A binder for this bacterial ACB domain-containing protein has to solve a problem of mixed chemistry. The site offers exposed aromatic and aliphatic side chains, but they lie among lysines, an arginine and acidic residues. Covering the greasy groups releases water, while covering a charge is costly unless it gains a partner.

The target sequence was: MSDLKKKFEAASASVLKAKKDPGNDMKLKLYAHYKQATEGDVKGDKPGFTDFVNRAKYEAWGKLKGMGPDDAMTAYVKLADRVTRED

The starting design, a 71-residue minibinder, was: SDAEDDPSGSPWQRFVNRNFATIRRMREDYRRKVRYGSGLSPEELEDLLRAIQALHAELKRNAAQPFDNFQ

Predicted complex (target, then binder):
């Protein structure tokens, strides 16, 4: 298993354990990079207009289209470090 | 360069602000329908206003809530 993949998995586990709420902006960035890293480019039907949270998630993931898994994992780890640093 | 390309920017806040702007525009369009006419019945106009108000309340609720998961 690659060193980057191990860091990514550890970062994901740490984010789930974080006690401090990082706020919705950070949660959305983490979601989008996690999806890009694990599932690749945005797929599935766009959520309806009234489903604001899932629309925001879909849109944020879609903005990462074309980002490779290693780049997405690297970005995720950096974001996760900010979330857990002051916990 | 552009703050929008920065992965540390504020995508949730921008999304929320854009949707508030859309709802504000819907409310402005509603006011024009009332003032200048629209072909809608009074009941249809009332239903339209209720729909816009419900949409605004839903966005406010979602904007204030933390996401319930990160993945």
């Amino acid at each position: 298993m690659s060193d980057l993949k191990k860091k990514f998995e550890a970062a994901s586990a740490s984010v789930l354990k974080a006690k401090k709420d990082p706020g919705n902006d950070m949660k959305l960035k983490l979601y989008a990079h996690y999806k890009q890293a694990t599932e690749g480019d945005v797929k599935g039907d766009k959520p309806g207009f009234t489903d604001f949270v899932n629309r925001a998630k879909y849109e944020a993931w879609g903005k990462l289209k074309g980002m490779g898994p290693d780049d997405a994992m690297t970005a995720y780890v950096k974001l996760a470090d900010r979330v857990t640093r002051e916990d | 360069s552009d703050a929008e390309d920065d992965p540390s920017g504020s995508p949730w806040q921008r999304f929320v602000n854009r949707n508030f702007a859309t709802i504000r525009r819907m409310r402005e369009d509603y006011r024009r329908k009332v003032r200048y006419g629209s072909g809608l019945s009074p009941e249809e106009l009332e239903d339209l206003l209720r729909a816009i108000q419900a949409l605004h309340a839903e966005l406010k609720r979602n904007a204030a809530q933390p996401f319930d998961n990160f993945q």

Nothing here was measured; every structure and every effect on binding was computed.

In the starting model, the binder's first helix laid Trp12 against target Asn24, Leu28 and Ala56, and Phe15 against target Phe52, Arg55 and Ala56. Its second helix covered target Phe49, Thr50, Phe52 and Val53, and its C-terminal loop brought Phe67 and Phe70 to the surface around target Lys27. Each mutant was compared with the parent, meaning the best design up to that point, and all edits were to the binder.

Changing Phe15 to Met and Phe70 to Ala made predicted binding far weaker. In the parent, Phe15 held the first helix against target Phe52, Arg55 and Ala56, while Phe70 touched target Val15, Pro22, Lys27 and Leu30. The mutant could not be placed reliably on the target. Losing both rings plausibly removed too much nonpolar contact, though their shares could not be separated.

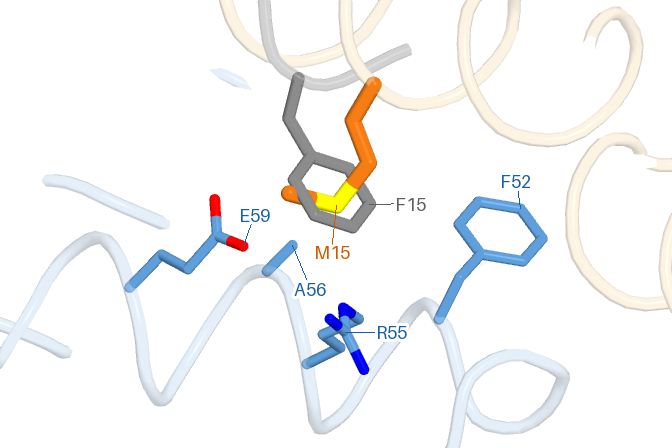
Phe15 to Met, with the old side chain in gray, the new one in orange, and target Phe52, Arg55, Ala56 and Glu59 in blue. Dashes in these pictures mark polar contacts in a single prediction; the discussion ignores those that don't recur across predictions.

With Asn62 to Val and Phe67 to Leu, predicted affinity increased greatly, and this mutant became the parent. On the second helix, Val62 met target Val53 as the asparagine had, but offered a hydrocarbon surface in place of a polar amide. Leu67 kept the loop's backbone hydrogen bonds to target Asn24 and Lys27 and still rested on Asn24, Leu28 and Val53, giving up the ring's packing against Lys27 and Lys57. Binder Ile23 also reached target Phe49, and Phe70 shifted toward target Leu28 and Tyr31. A better nonpolar fit around Val53 may explain the gain, but neither edit was tested alone.

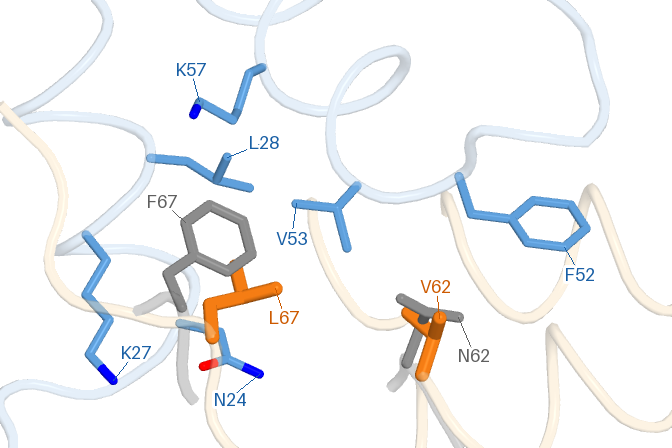
Phe67 to Leu and Asn62 to Val, with target Asn24, Lys27, Leu28, Val53 and Lys57.

The combination of Leu59 to Met, Val62 to Thr and Asp68 to Leu was predicted to be harmful. Met59 kept the second helix's contact with target Phe52, and loop residue 68 went from grazing target Lys27 to having no lasting partner. Thr62 left target Val53 for Phe52, and binder Phe70 also lost a contact with Val53. Threonine swaps one of valine's methyls for a hydroxyl, which may suit this greasy spot less well.

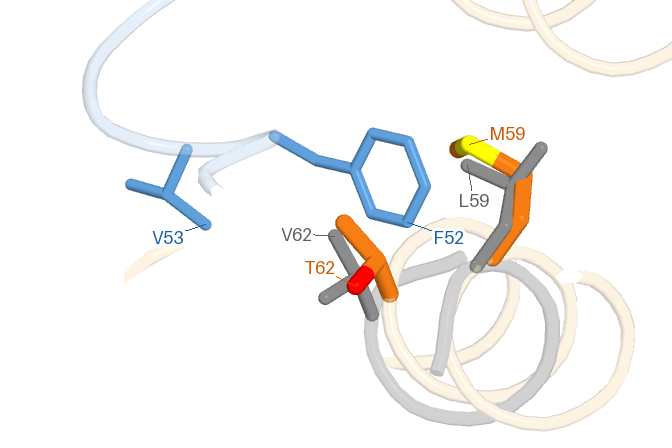
Val62 to Thr and Leu59 to Met beside target Phe52 and Val53.

Ala3 to Leu left predicted binding about the same, and the edit was not kept. Neither side chain in this N-terminal loop engaged the target consistently, so the extra hydrocarbon presumably had nothing to cover.

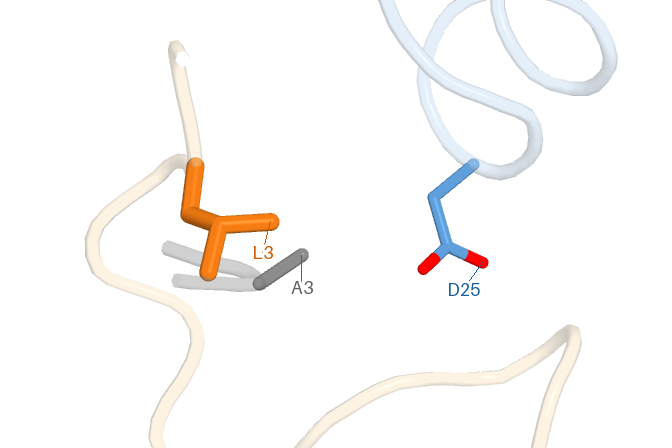
Ala3 to Leu, shown with target Asp25.

Predicted affinity decreased sharply with Phe15 to Leu, Asn19 to Trp and Leu55 to Asp. Leu15 still reached target Phe52 and Ala56, but no longer Arg55 or Glu59. One helical turn along, Trp19 leaned on target Arg55 without the asparagine's hydrogen bond to it. On the second helix, Leu55 had covered target Phe49, Thr50 and Phe52, whereas Asp55 only brushed Thr50. A carboxylate is a poor partner for aromatic faces, though any of the edits could have contributed.

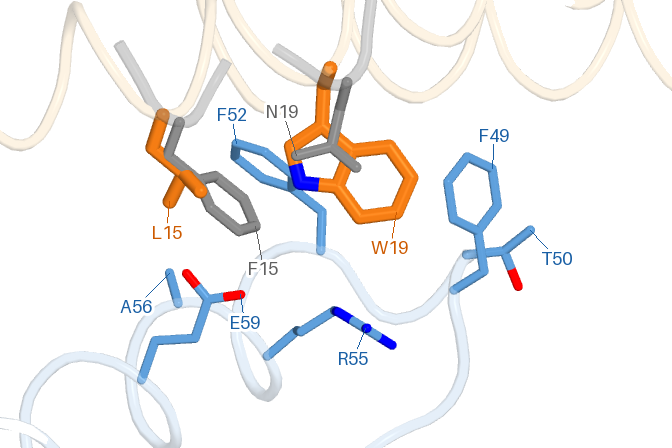
Asn19 to Trp and Phe15 to Leu, with target Phe49, Phe52, Arg55, Ala56 and Glu59.

Leu67 to Pro was predicted to diminish binding. The position lost its backbone hydrogen bonds to target Asn24 and Lys27, along with its hold on Leu28 and Val53. Proline has no amide hydrogen and restricts the backbone, so it probably disturbed the loop's shape. New contacts from binder Gly9 and Pro11 to target Lys29 did not make up the difference.

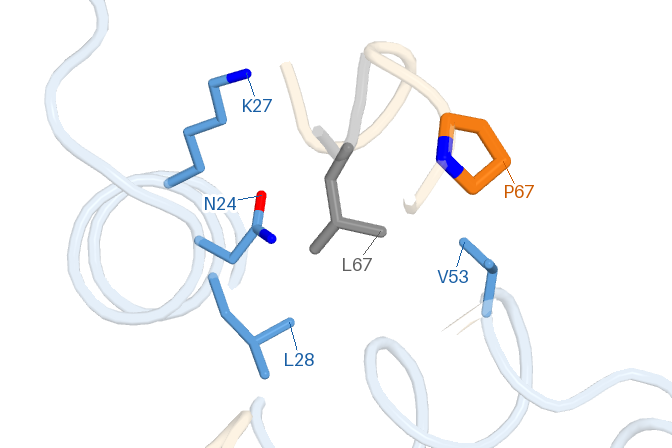
Leu67 to Pro near target Asn24, Lys27, Leu28 and Val53.

A mutant carrying Pro11 to Asp, Ile23 to Val and Pro66 to Asn had weaker predicted binding. Asp11, at the start of the first helix, exchanged packing against target Asp25 for a backbone hydrogen bond and formed a salt bridge with target Lys63. In the loop, Asn66 hydrogen-bonded to target Asp21 and Lys27, which the proline had only skimmed. The shorter Val23, however, lost target Phe49. Exposed polar bonds compete with water, and these may have been worth less than the lost nonpolar contact and the prolines' rigidity.

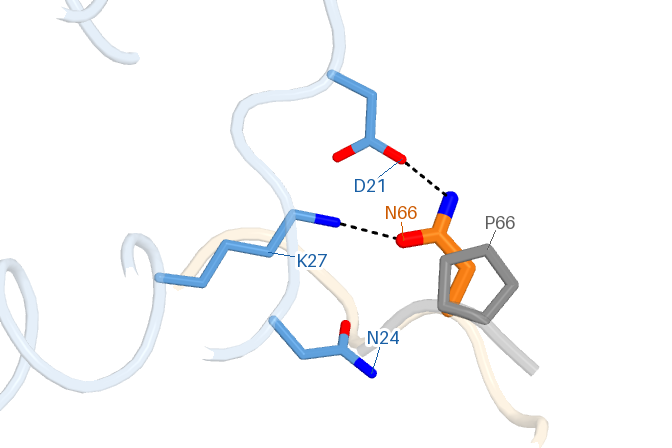
Pro66 to Asn, with target Asp21, Asn24 and Lys27.

On its own, Phe15 to Glu decreased predicted affinity. The ring's contacts with target Phe52, Arg55, Ala56 and Glu59 gave way to a negative charge close to Glu59, and binder Asn19 lost its hydrogen bond to Arg55. The nearby arginine might have seemed inviting for an acid, but lost packing and repulsion probably outweighed any attraction.

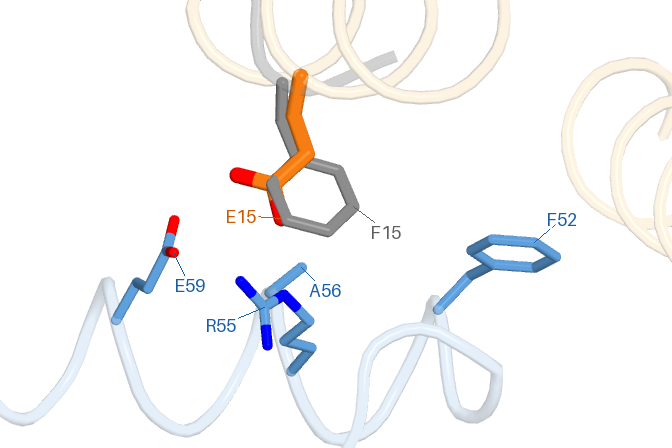
Phe15 to Glu among target Phe52, Arg55, Ala56 and Glu59.

Pairing Leu59 to Met with Leu67 to Tyr was predicted to be very harmful. Met59 stayed on target Phe52. Tyr67 kept the backbone hydrogen bonds and added packing against target Lys27 and Lys57, much like the original phenylalanine. Farther along the loop, binder Phe70 lost target Val53 and Gln71 lost its hydrogen bond to target Ser12. The larger ring may have displaced the tail, although a cost from Met59 could not be excluded.

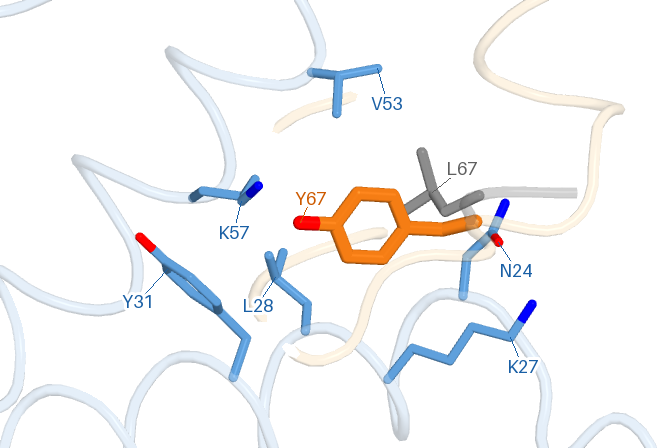
Leu67 to Tyr, with target Asn24, Lys27, Leu28, Val53 and Lys57.

Leu55 to Met was predicted to boost binding, and it was carried into the new parent. The methionine stayed against target Phe49 and Thr50 but gave up the leucine's contact with Phe52. The contacts alone did not explain the gain; an unbranched, flexible side chain may simply have settled more easily there.

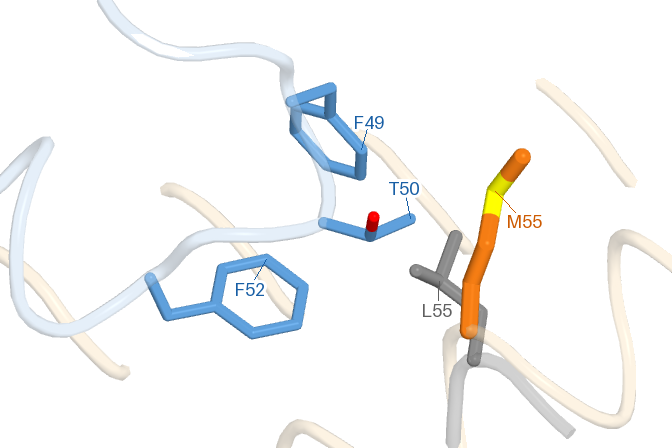
Leu55 to Met beside target Phe49, Thr50 and Phe52.

When Leu67 to Pro was made in this parent, predicted binding was much weaker. Pro67 retained a contact with target Val53, and binder Pro66 moved against target Asn24, but the contact with Leu28 and the backbone hydrogen bonds to Asn24 and Lys27 were gone again. Touching Val53 was apparently no substitute for a properly seated loop.

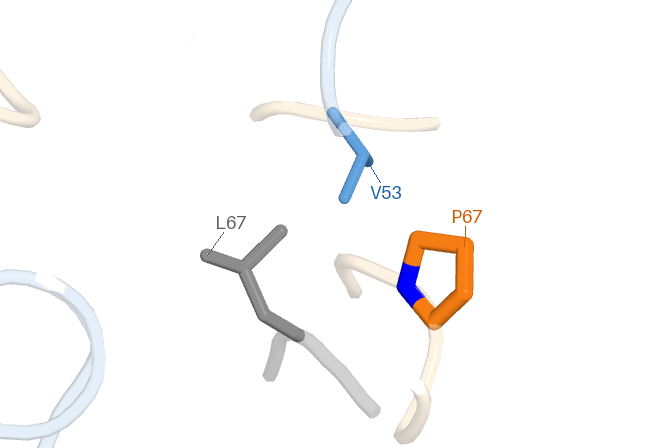
Leu67 to Pro near target Val53, with the old binder overlaid on the new pose.

Together, Met55 to Phe, Glu58 to Lys and Asp68 to Pro were predicted to be harmless but no improvement, so the parent stayed. Phe55 added target Phe52 to the methionine's contacts, its helix neighbor Lys58 kept Phe52 and gained a hydrogen bond to the backbone of target Thr50, and Pro68 reached target Val53. Meanwhile, binder Asn19, Ile23 and Met26 all came off target Phe49. The gains may have been offset by these losses on the first helix.

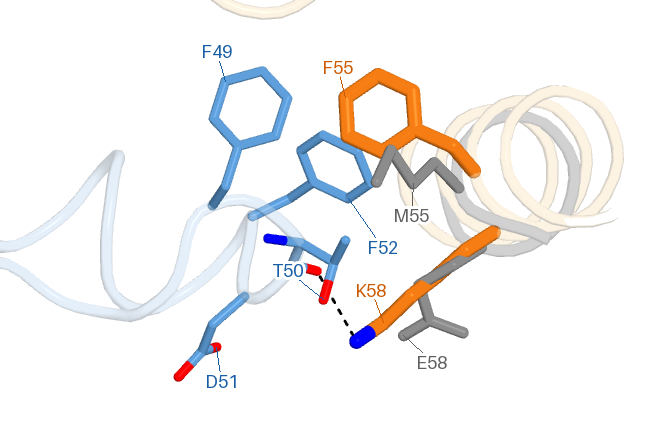
Met55 to Phe and Glu58 to Lys, with target Phe49, Thr50, Asp51 and Phe52.

After Glu28 to Arg, predicted affinity was essentially unchanged, and the edit was set aside. This first-helix position had no lasting target contact with either charge, which probably explains the tolerance.

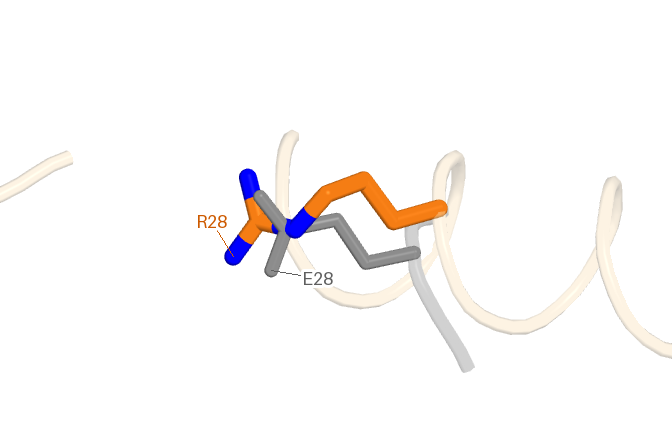
Glu28 to Arg, with no target residue near enough to be drawn.

Ser1 to Ile was predicted to be neutral and was not retained. At the binder's N-terminal tip, neither the small polar residue nor the larger greasy one settled on the target.

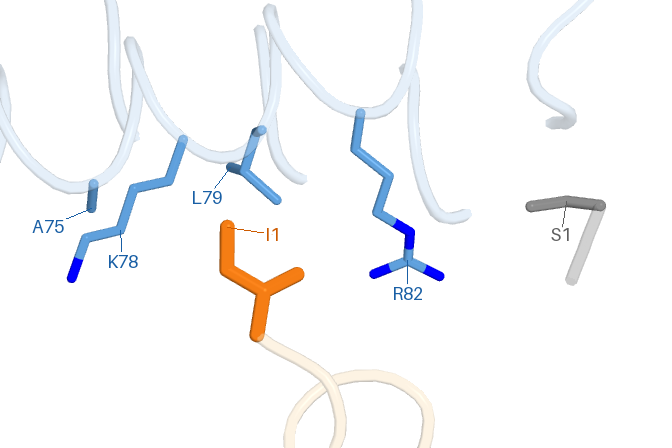
Ser1 to Ile, with target Ala75, Lys78, Leu79 and Arg82 and the old binder overlaid on the new pose.

The set of Ala3 to Met, Arg18 to Tyr and Met55 to Ala was predicted to be helpful, and all three edits passed into the parent. Residue 3 remained free of the target. On the first helix, Tyr18 gave up the arginine's salt bridge with target Glu59 and found no replacement. Ala55 only grazed target Phe49, Thr50 and Phe52, where methionine had rested on the first two. These contacts did not account for the improvement, but they suggested that neither the salt bridge nor a large residue 55 was essential.

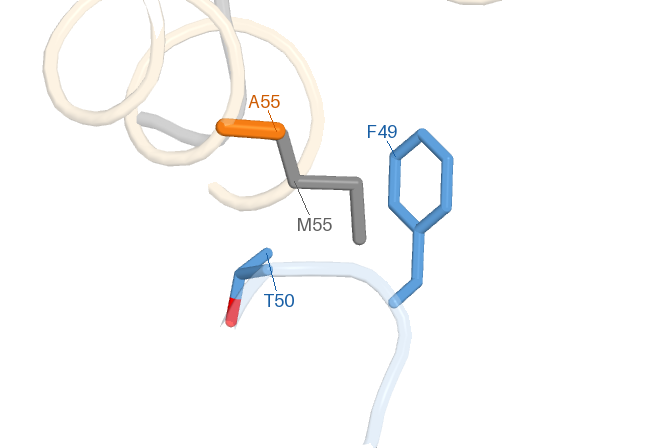
Met55 to Ala beside target Phe49 and Thr50.

Predicted binding was weaker with Glu4 to Asp and Phe15 to Ile. Asp4, in the N-terminal loop, picked up only a glancing contact with target Arg82. Ile15 kept target Ala56 but lost Phe52 and Arg55, and the hydrogen bond from binder Asn19 to Arg55 disappeared. Position 15 was the likelier cause, since isoleucine is greasy but lacks a ring's reach and flat face.

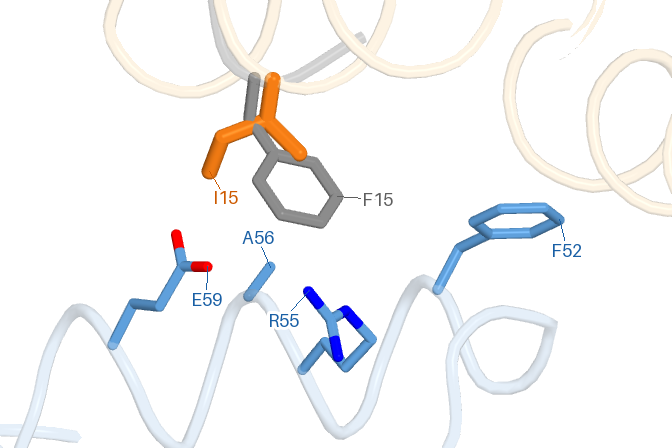
Phe15 to Ile, with target Phe52, Arg55, Ala56 and Glu59.

Combining Met26 to Ile, Ala55 to Tyr and Phe70 to Tyr brought a large decrease in predicted affinity. Both tyrosines touched more of the target than their predecessors: Tyr55 lay on Phe49, Thr50 and Phe52, and Tyr70 added Lys27 and Tyr31 to Val15 and Leu30. Yet binder residues 23 and 26 lost target Phe49, and Val62 lost target Val53. The added bulk, or the shorter reach of Ile26, may have unseated the helices.

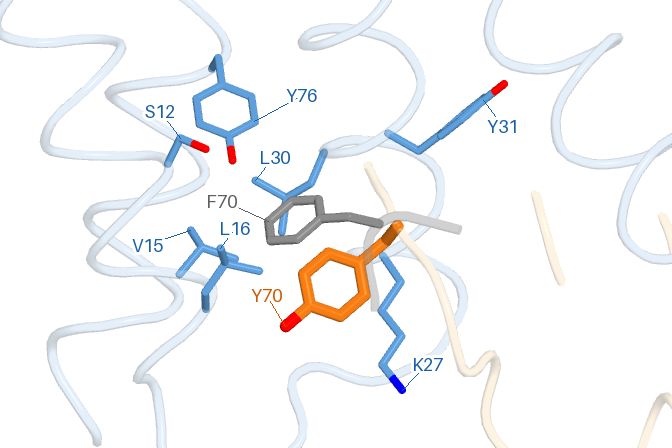
Phe70 to Tyr among target Val15, Lys27, Leu30, Tyr31 and their neighbors.

Val62 to Met with Pro66 to Tyr was predicted to diminish binding greatly. Met62 still met target Val53, and Tyr66 rested on target Asp21, which the proline had scarcely reached. The contacts gave no clear reason for so large a drop. Methionine may have been too long for the space, or the loop may have needed proline's stiffness.

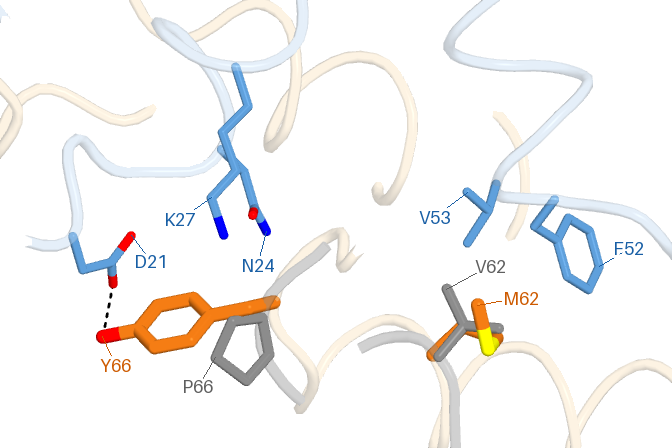
Pro66 to Tyr and Val62 to Met, with target Asp21, Asn24, Lys27, Phe52 and Val53.

Leu67 to Thr made predicted binding far weaker. Thr67 kept the backbone hydrogen bond to target Lys27 but lost the one to Asn24, and it left Leu28 and Val53 for Asp21. The loop rearranged, with binder Asn69 bonding to target Lys57 and Phe70 touching target Asn24. A short, partly polar side chain seemed unable to span the nonpolar patch that leucine had covered.

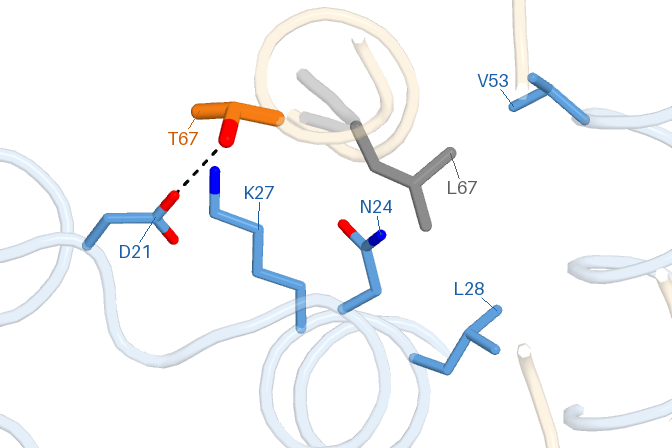
Leu67 to Thr near target Asp21, Asn24, Lys27, Leu28 and Val53.

The best design of the series differed from the start by Ala3 to Met, Arg18 to Tyr, Leu55 to Ala, Asn62 to Val and Phe67 to Leu. Its predicted binding was far stronger than the starting design's, and its interface was modelled with confidence.

Its sequence was: SDMEDDPSGSPWQRFVNYNFATIRRMREDYRRKVRYGSGLSPEELEDLLRAIQAAHAELKRVAAQPLDNFQ

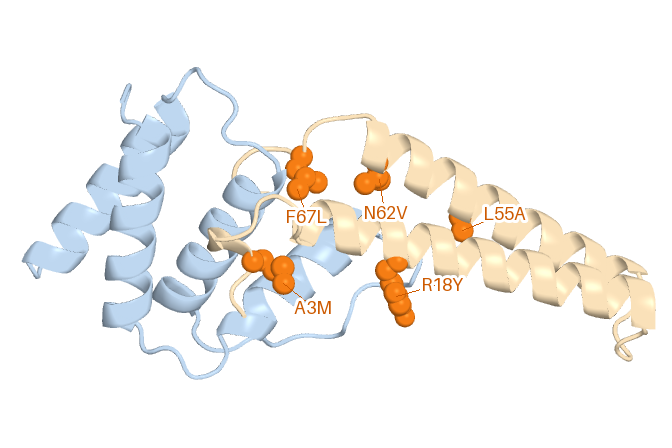
The whole final complex, with the target in pale blue, the binder in pale orange and the side chains that differ from the start as orange spheres.

The predictions favored a binder that covered this target's nonpolar patches with side chains of well-matched size. At binder position 67 they preferred leucine, spanning target Leu28 and Val53 while the backbone bonded to Asn24 and Lys27, accompanied by a compact valine at 62. At position 15 they preferred phenylalanine against target Phe52, Arg55 and Ala56, with binder Asn19 hydrogen-bonding to Arg55. The modelled interface also rested on binder Trp12 against target Leu28 and Ala56, Thr22, Ile23 and Met26 around target Phe49, Glu58 and Leu59 on target Phe52, and Phe70 on target Val15 and Leu30, though none of these was edited alone.

Binder position 55 accommodated methionine or alanine, and positions 1, 3 and 28 tolerated the edits tried. The predictions argued most directly against proline or threonine at 67 and glutamate at 15. Less directly, because other edits came along, they disfavored aromatic rings at 67, aliphatic residues at 15, threonine or methionine at 62, aspartate or tyrosine at 55, and replacing Pro66. Added bulk or new polar bonds brought no predicted gain when they came at the expense of covering target Phe49 or Val53.